The target is a barstar (barnase inhibitor) domain-containing protein from Bradyrhizobium.

Target sequence: MSGLQTSFALEDDSAPHTAAARADIPENVTSKAALLATLAAQLRLPDYFGNTWDAFEECIRDLSWLPHGPVFVAHADVPLISDVSNAMTYVAILNDAVCKMSRSADHPLSVAFPPQYRDQVMWLLRADHARRT

Starting minibinder sequence: MEEIIREAKEIAKRNLGYFSPLEKGGILTLTVLAPKFEEDDVRSLRRLVKRHPEFTFVYENGSIQIKKRLPSSQ

Structure prediction before any mutation:
Amino acid sequence: MSGLQTSFALEDDSAPHTAAARADIPENVTSKAALLATLAAQLRLPDYFGNTWDAFEECIRDLSWLPHGPVFVAHADVPLISDVSNAMTYVAILNDAVCKMSRSADHPLSVAFPPQYRDQVMWLLRADHARRT
Amino acid sequence: MEEIIREAKEIAKRNLGYFSPLEKGGILTLTVLAPKFEEDDVRSLRRLVKRHPEFTFVYENGSIQIKKRLPSSQ
């Protein structure tokens, strides 16, 4: 319904006994290539993953190669913040994927950022929305 | 320092942007984000920050980061 809100989690994880996959994105990831390589490794993205935003968007909205269970993507900061256009794209892809996948029976998706970055993440979402219109 | 913060906030406002201070690991980072900065605003803020040698200034792709190492307390 509302597309611009805090769908992202800000809190703990419980040790999931049914977790399908978890990605923990370290702080200071400053290049698109490094970010996408990290995600590809930790979420075991398919062999045809081409390190593009379009490819990532398709993958994170699918997840069917993973075993059934929750999928988590947690961040130590906001990746790509020194490249605002890419940071906007990344956060927007994740927000849309959470909206689509959070109700998935097979692969519910959760994405987390530390609470001190909440306002920065919200600005990125709004700025991405504004540039699309 | 108040001068820098005041100007950074004003530049954020003028450029439809966002200003946030954050302390982490003994470093204060003042971040200004904008979809696109006016060149004169970037130049002005860089010049102001240059007057304060305890700060560093980095500008890339819609992001200005102004950093200062905070003194450790004894």
């Amino acid at each position: 319904m509302s597309g611009l809100q805090t769908s992202f989690a800000l809190e703990d994880d419980s040790a999931p006994h049914t977790a399908a996959a978890r990605a923990d994105i370290p702080e200071n990831v400053t290049s698109k290539a490094a970010l996408l390589a990290t995600l590809a490794a930790q979420l075991r993205l398919p062999d045809y993953f081409g390190n593009t935003w379009d490819a990532f968007e398709e993958c994170i909205r699918d997840l069917s190669w993973l075993p059934h269970g929750p999928v988590f993507v947690a961040h130590a900061d906001v990746p790509l913040i020194s490249d605002v256009s890419n940071a906007m794209t990344y956060v927007a892809i994740l927000n849309d994927a959470v909206c689509k996948m959070s109700r998935s029976a097979d692969h519910p998706l959760s994405v987390a950022f530390p609470p001190q970055y909440r306002d920065q993440v919200m600005w990125l979402l709004r700025a991405d929305h504004a540039r699309r219109t | 320092m108040e001068e820098i913060i005041r100007e950074a906030k004003e530049i954020a406002k003028r450029n439809l942007g966002y200003f946030s201070p954050l302390e982490k690991g003994g470093i204060l980072t003042l971040t200004v984000l904008a979809p696109k900065f006016e060149e004169d605003d970037v130049r002005s803020l860089r010049r102001l920050v240059k007057r304060h040698p305890e700060f560093t200034f980095v500008y890339e792709n819609g992001s200005i980061q102004i950093k200062k190492r905070l003194p450790s307390s004894q």

The structures and binding outcomes described here are all predictions, with no experimental measurements behind them.

L33F+P35D+Q65L is expected to weaken binding relative to the starting design. At the start, binder L33 rests against target I81, V84, Q120 and W123, binder P35 also meets W123, and binder Q65 grazes target S82. The mutant cannot be placed reliably on the target. A bulkier ring or a new charge may suit this largely hydrophobic patch poorly, but the three mutations cannot be judged separately.

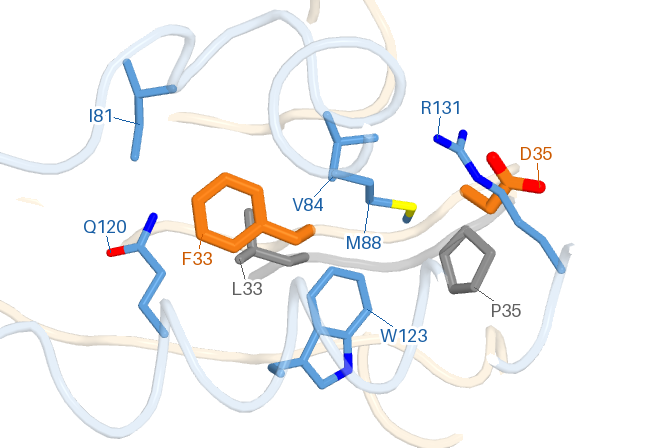
L33F and P35D near target I81, V84 and W123, with old side chains in gray, new ones in orange and target residues in blue. Dashes in these pictures mark polar contacts in a single prediction; some don't hold up in repeat predictions, and the text doesn't count them.

When L22Y is applied, the binder's hold on the target should weaken. L22, on the binder's first strand, lies against target Q116 and Y117. With tyrosine there is no dependable bound arrangement, perhaps because the ring is too large for the spot.

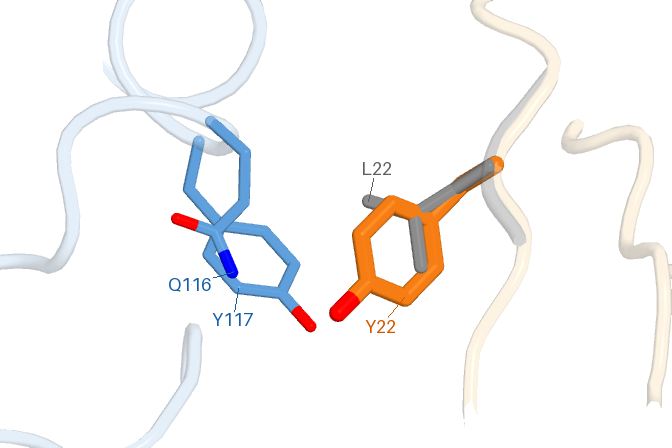
L22Y laid onto the earlier design's pose, beside target Q116 and Y117.

Swap in E60Q and predicted binding stays about level with the starting design. E60, on the binder's third strand, only brushes target S82. The neutral glutamine settles more closely against it, to no evident benefit, and is not kept.

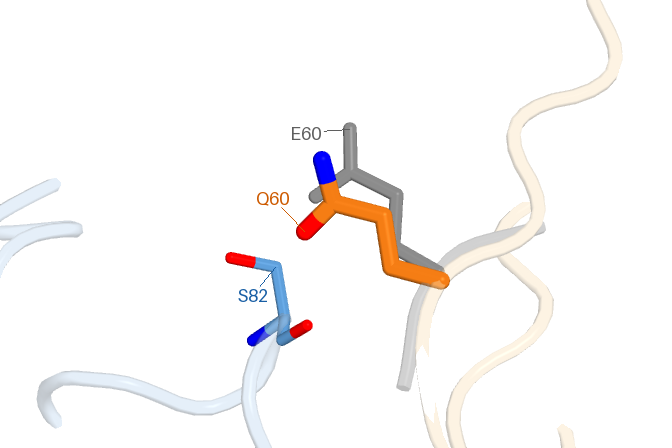
E60Q beside target S82.

As for L22I, the binder ends up with far better predicted binding, and this mutant becomes the best design so far. Isoleucine meets target Q116 and Y117 just as leucine does. Nearby, binder S20 gains a hydrogen bond to target Q120, while binder Y18 loses its packing against that residue. Isoleucine branches next to the backbone and generally favors strands, so it may steady this strand and refine its fit.

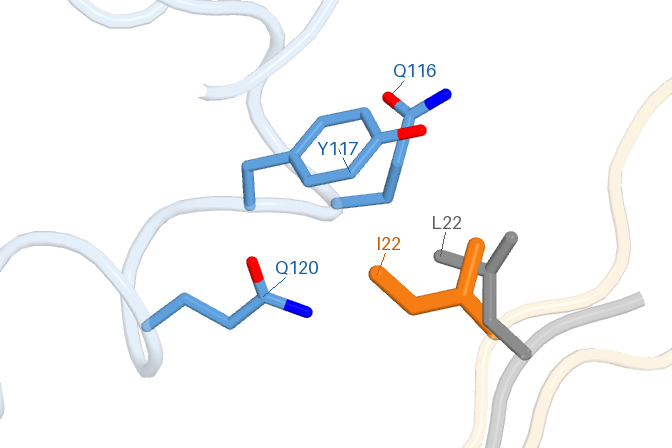
L22I with target Q116, Y117 and Q120.

Y18F is expected to improve binding, and it is carried forward. On the binder's first strand, Y18 hydrogen-bonds to target D119 and lies against D119 and W123. Phenylalanine gives up that bond, keeps the packing and regains target Q120. The ring seems to be what counts, and it may seat better without a hydroxyl to satisfy.

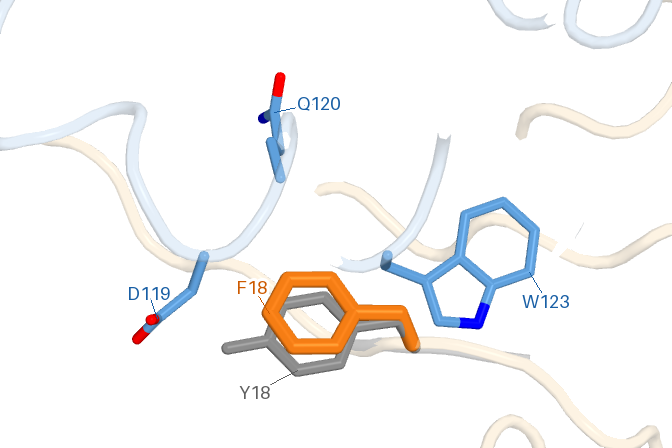
Y18F with target D119, Q120 and W123.

When K24R+L33P+E60R is applied, binding should weaken sharply. Beforehand, binder K24 forms a salt bridge with target E27 and a hydrogen bond to the backbone of target A76. Binder L33 covers target I81, V84 and W123, and binder E60 skims target S82. No trustworthy complex emerges for the mutant. Proline is a plausible culprit, since it lacks a backbone NH and could disrupt the second strand, but it is not tested alone.

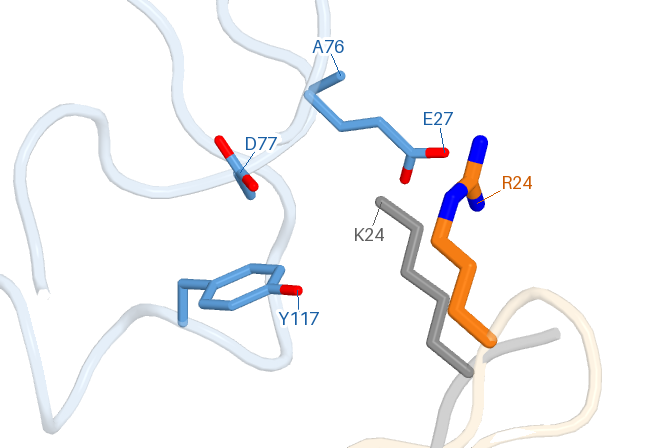
K24R laid onto the earlier design's pose, near target E27, A76 and D77.

Swap in L16F+K24Y+A34Q and the result is a much weaker predicted binder. The binder's loop residues L16 and A34 make only glancing contact with target W123, and A34 also with target V84. Tyrosine at 24 removes the charge that pairs with target E27. That loss may contribute, though the mutant's placement is too uncertain to show it.

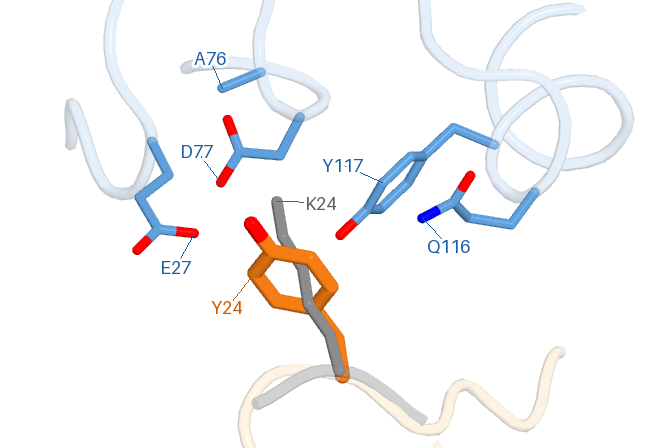
K24Y laid onto the earlier design's pose, near target E27, A76 and D77.

As for I22V, the binder is predicted to bind far worse. Valine still reaches target Q116 and Y117, but binder F19 takes over from F18 against target D119, Q120 and W123. This suggests that losing a single methyl group changes how the first strand sits. Valine also branches next to the backbone, so branching alone cannot explain the advantage of isoleucine.

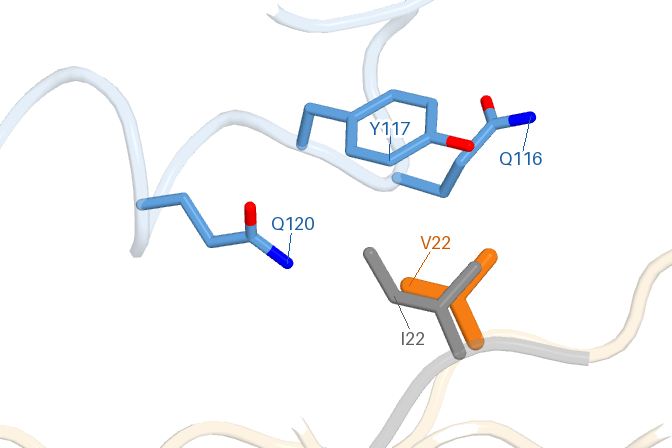
I22V with target Q116, Y117 and Q120.

I22F is expected to weaken binding greatly. The ring keeps target Y117 but loses Q116. Binder S20 loses its hold on target Q120, and binder K24 loses its hydrogen bond to target A76. New packing of binder L33 on target Q120 and binder E60 on target S82 does not compensate. Position 22 appears to need both the size and the shape of isoleucine.

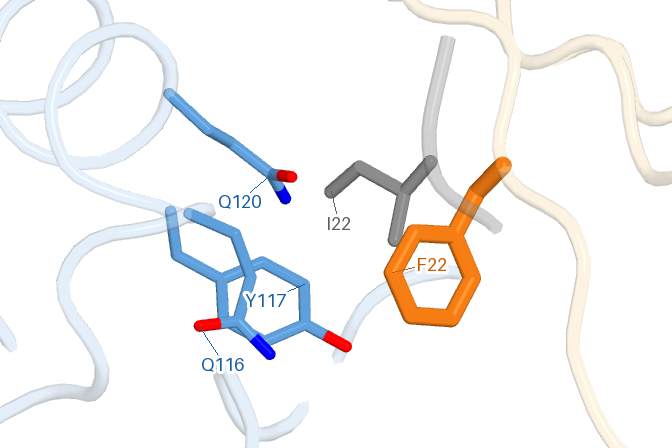
I22F with target Q116, Y117 and Q120.

When L33A is applied, binding should fall off steeply. Leucine spans target I81, V84 and W123, whereas alanine hardly reaches V84 and W123. Binder F18 picks up target I81 and leaves D119, as though moving toward the vacated space. The likely cost is the loss of buried hydrophobic surface.

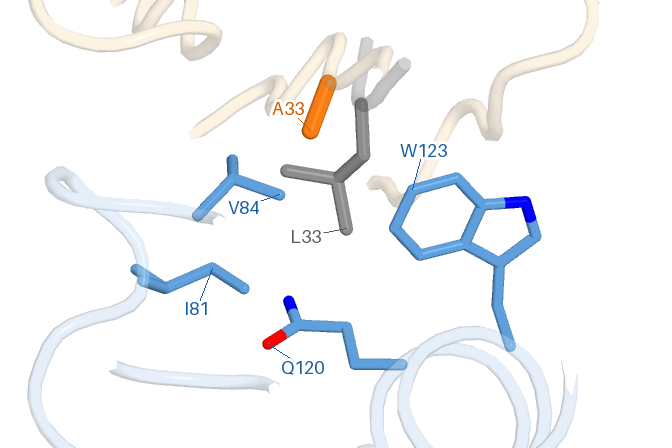
L33A with target I81, V84, Q120 and W123.

Swap in I4L+P35V+E60S and the design is predicted to be a stronger binder, so all three mutations are kept. Binder position 35 trades contact with target W123 for M88, and binder S60 hydrogen-bonds to the backbone of target S82, a residue that glutamate only brushes. Position 4, in the binder's first helix, has no lasting target contact either way. Either new interaction could help, but neither is isolated here.

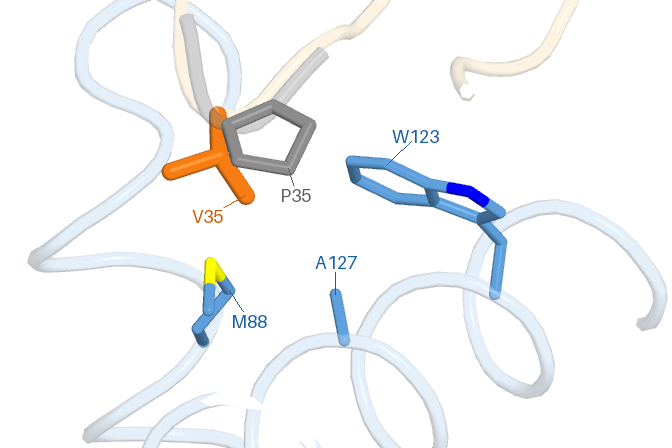
P35V with target M88, W123 and A127.

As for L16D+P21A+Q65L, modelled binding improves, making this the best design so far. Binder position 16 still just grazes target W123, and position 21 still has no steady contact. Position 65 keeps a faint touch on target S82 while losing one on I81. The hydrogen bond from binder S20 to target Q120 disappears. These contacts do not explain the gain, though removing a proline from the first strand might help its geometry.

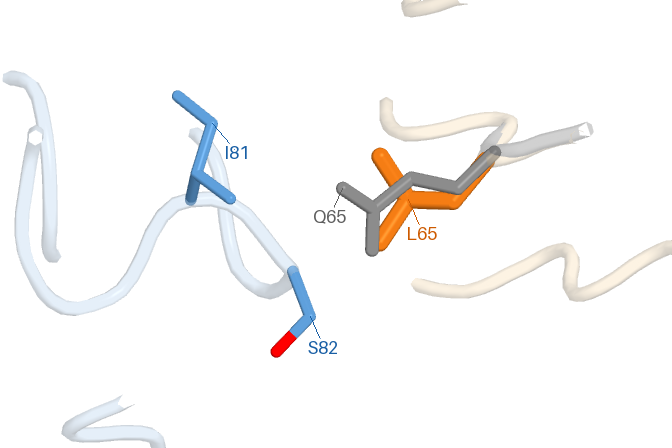
Q65L near target I81 and S82.

F18V+S20L+K24W is expected to reduce binding. Binder V18 retains target D119, Q120 and W123, and L20 lies against target Y117 and Q120, where serine scarcely meets Q120. Binder W24 packs against and hydrogen-bonds to target E27, but the salt bridge and the bond to target A76 are gone. Binder D16 and V35 gain contacts with target W123, and binder L33 with target Q120. The added contacts may simply be worth less than the lost charge pair or the ring at 18.

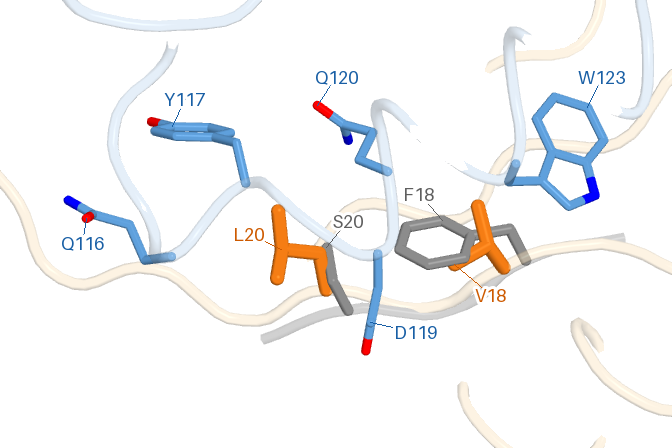
F18V and S20L with target Y117, D119, Q120 and W123.

When L33A+A34I+V35I is applied, the interaction should become far weaker. Binder A33 holds target W123 but loses I81 and V84. Binder I34 stays marginal, and I35 meets target M88, where valine by now only skims target W123 and A127. Binder S20 regains its bond to target Q120, while S60 swaps its bond to target S82 for packing. L33A is very costly alone, and larger neighbors evidently do not rescue it.

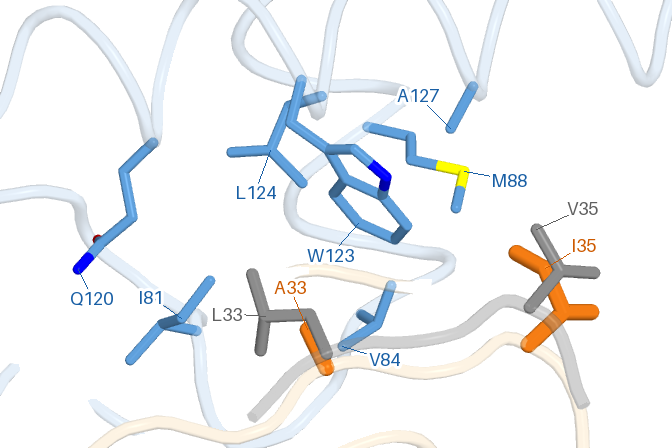
L33A and V35I with target I81, V84, M88 and W123.

Swap in K24R and the mutant is predicted to bind much like the best design so far, so lysine stays. Arginine preserves the salt bridge to target E27 and the hydrogen bond to the A76 backbone, and adds packing against A76. Either positive side chain seems to serve, which points to the other mutations as the trouble in K24R+L33P+E60R.

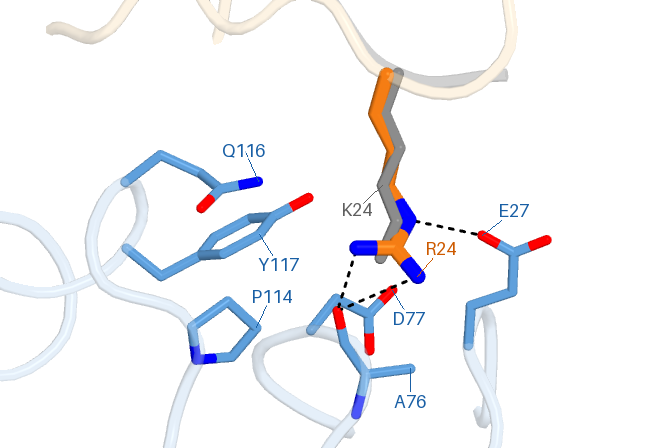
K24R with target E27, A76 and D77.

As for F18N+L33I+G62I, computed binding ends up far worse. Binder N18 keeps target W123 but loses D119 and Q120. Binder I33 has the same partners as leucine, and loop position 62 still only grazes target V84. Hydrogen bonds gained from the binder's D16 backbone to target W123 and from S20 to target Q120 do not offset the damage. Losing the ring at 18 is a reasonable explanation, although the new shape at 33 or the loss of a flexible glycine could also matter.

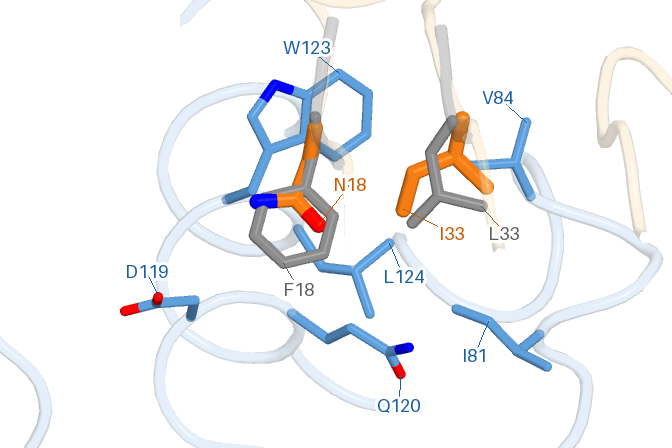
L33I and F18N with target I81, V84, D119, Q120 and W123.

S60F is expected to leave binding about as it is, and is not adopted. The hydrogen bond to the backbone of target S82 gives way to packing against target D83, and binder L65 closes in on S82. The serine's bond therefore looks replaceable.

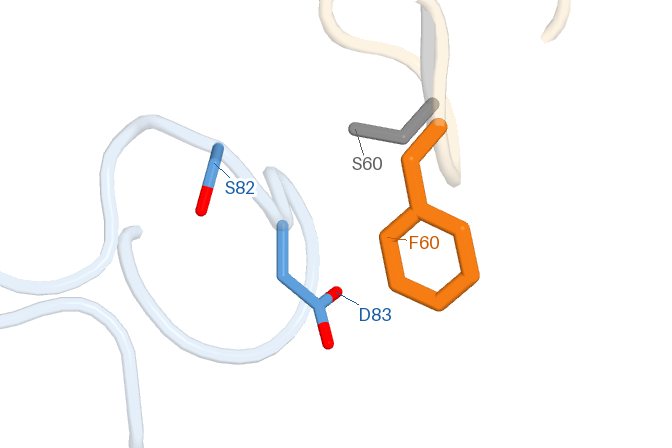
S60F with target S82 and D83.

When S44E is applied, binding should persist essentially unchanged, and serine is retained. This position on the binder's second helix has no consistent target contact with either residue, which probably explains why the added charge matters so little.

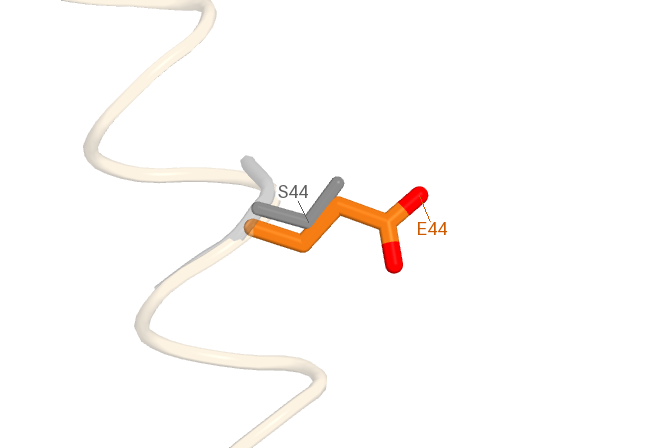
S44E, with no target residue close enough to be drawn.

Swap in I22T+L33F+L65D and predicted binding becomes far weaker, with no reliable placement on the target. The smaller, polar threonine replaces the isoleucine facing target Q116 and Y117. A ring replaces the leucine on target I81, V84 and W123, and a charge arrives near target S82. The sensitivity of binder positions 22 and 33 makes them the likelier causes, but their shares are unknown.

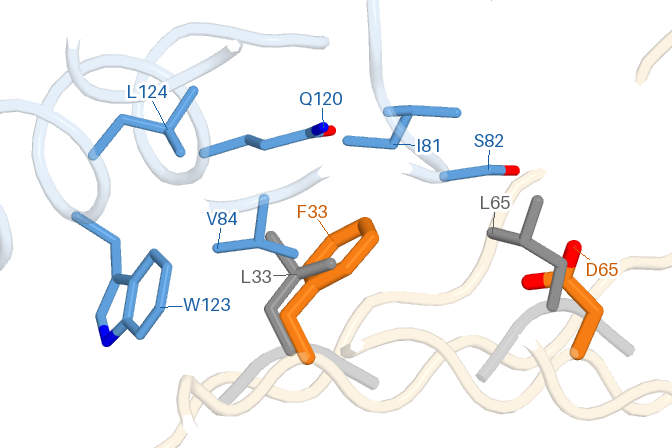
L33F and L65D with target I81, S82, V84 and W123.

The best design overall carries I4L+L16D+Y18F+P21A+L22I+P35V+E60S+Q65L. It is predicted to bind far better than the starting design, and its interface is modelled with confidence.

Final sequence: MEELIREAKEIAKRNDGFFSAIEKGGILTLTVLAVKFEEDDVRSLRRLVKRHPEFTFVYSNGSILIKKRLPSSQ

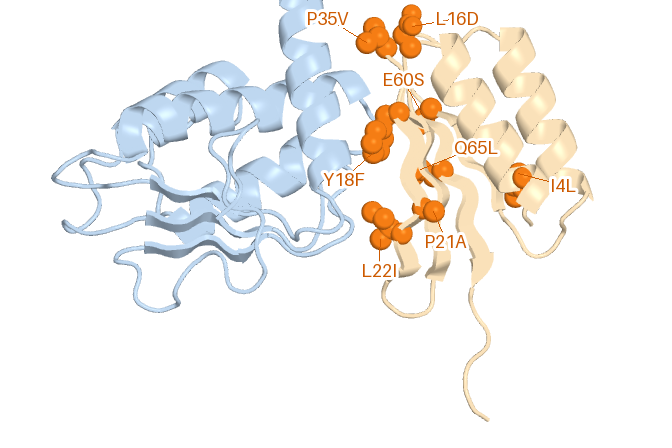
The whole final complex, with the target in pale blue, the binder in pale orange and the side chains that differ from the start as orange spheres.

Against this target, the predictions favor closely fitted hydrophobic side chains on the binder's first two strands. Position 22 does best with isoleucine against target Q116 and Y117, ahead of leucine, valine and the aromatics tried. Position 33 favors leucine across target I81, V84 and W123. Position 18 favors phenylalanine over tyrosine against target D119, Q120 and W123.

Around these, the models favor lysine or arginine at binder position 24, paired with target E27 and the A76 backbone. Binder N61 lies against target D83 and forms a backbone-to-backbone hydrogen bond with V84, while binder S63 bonds to the backbone of target I81 and rests on S82. Neither is mutated, so their side-chain preferences remain open. Binder position 60 is tolerant, and position 44 accepts a negative charge.

The predictions argue most clearly against shrinking or enlarging binder I22 and against trimming L33 to alanine. Proline or phenylalanine at 33, a small residue at 18 and an uncharged aromatic at 24 also look unfavorable, though only in combined mutants. Extra contacts and hydrogen bonds elsewhere do not make up for disturbing these positions in any mutant modelled here.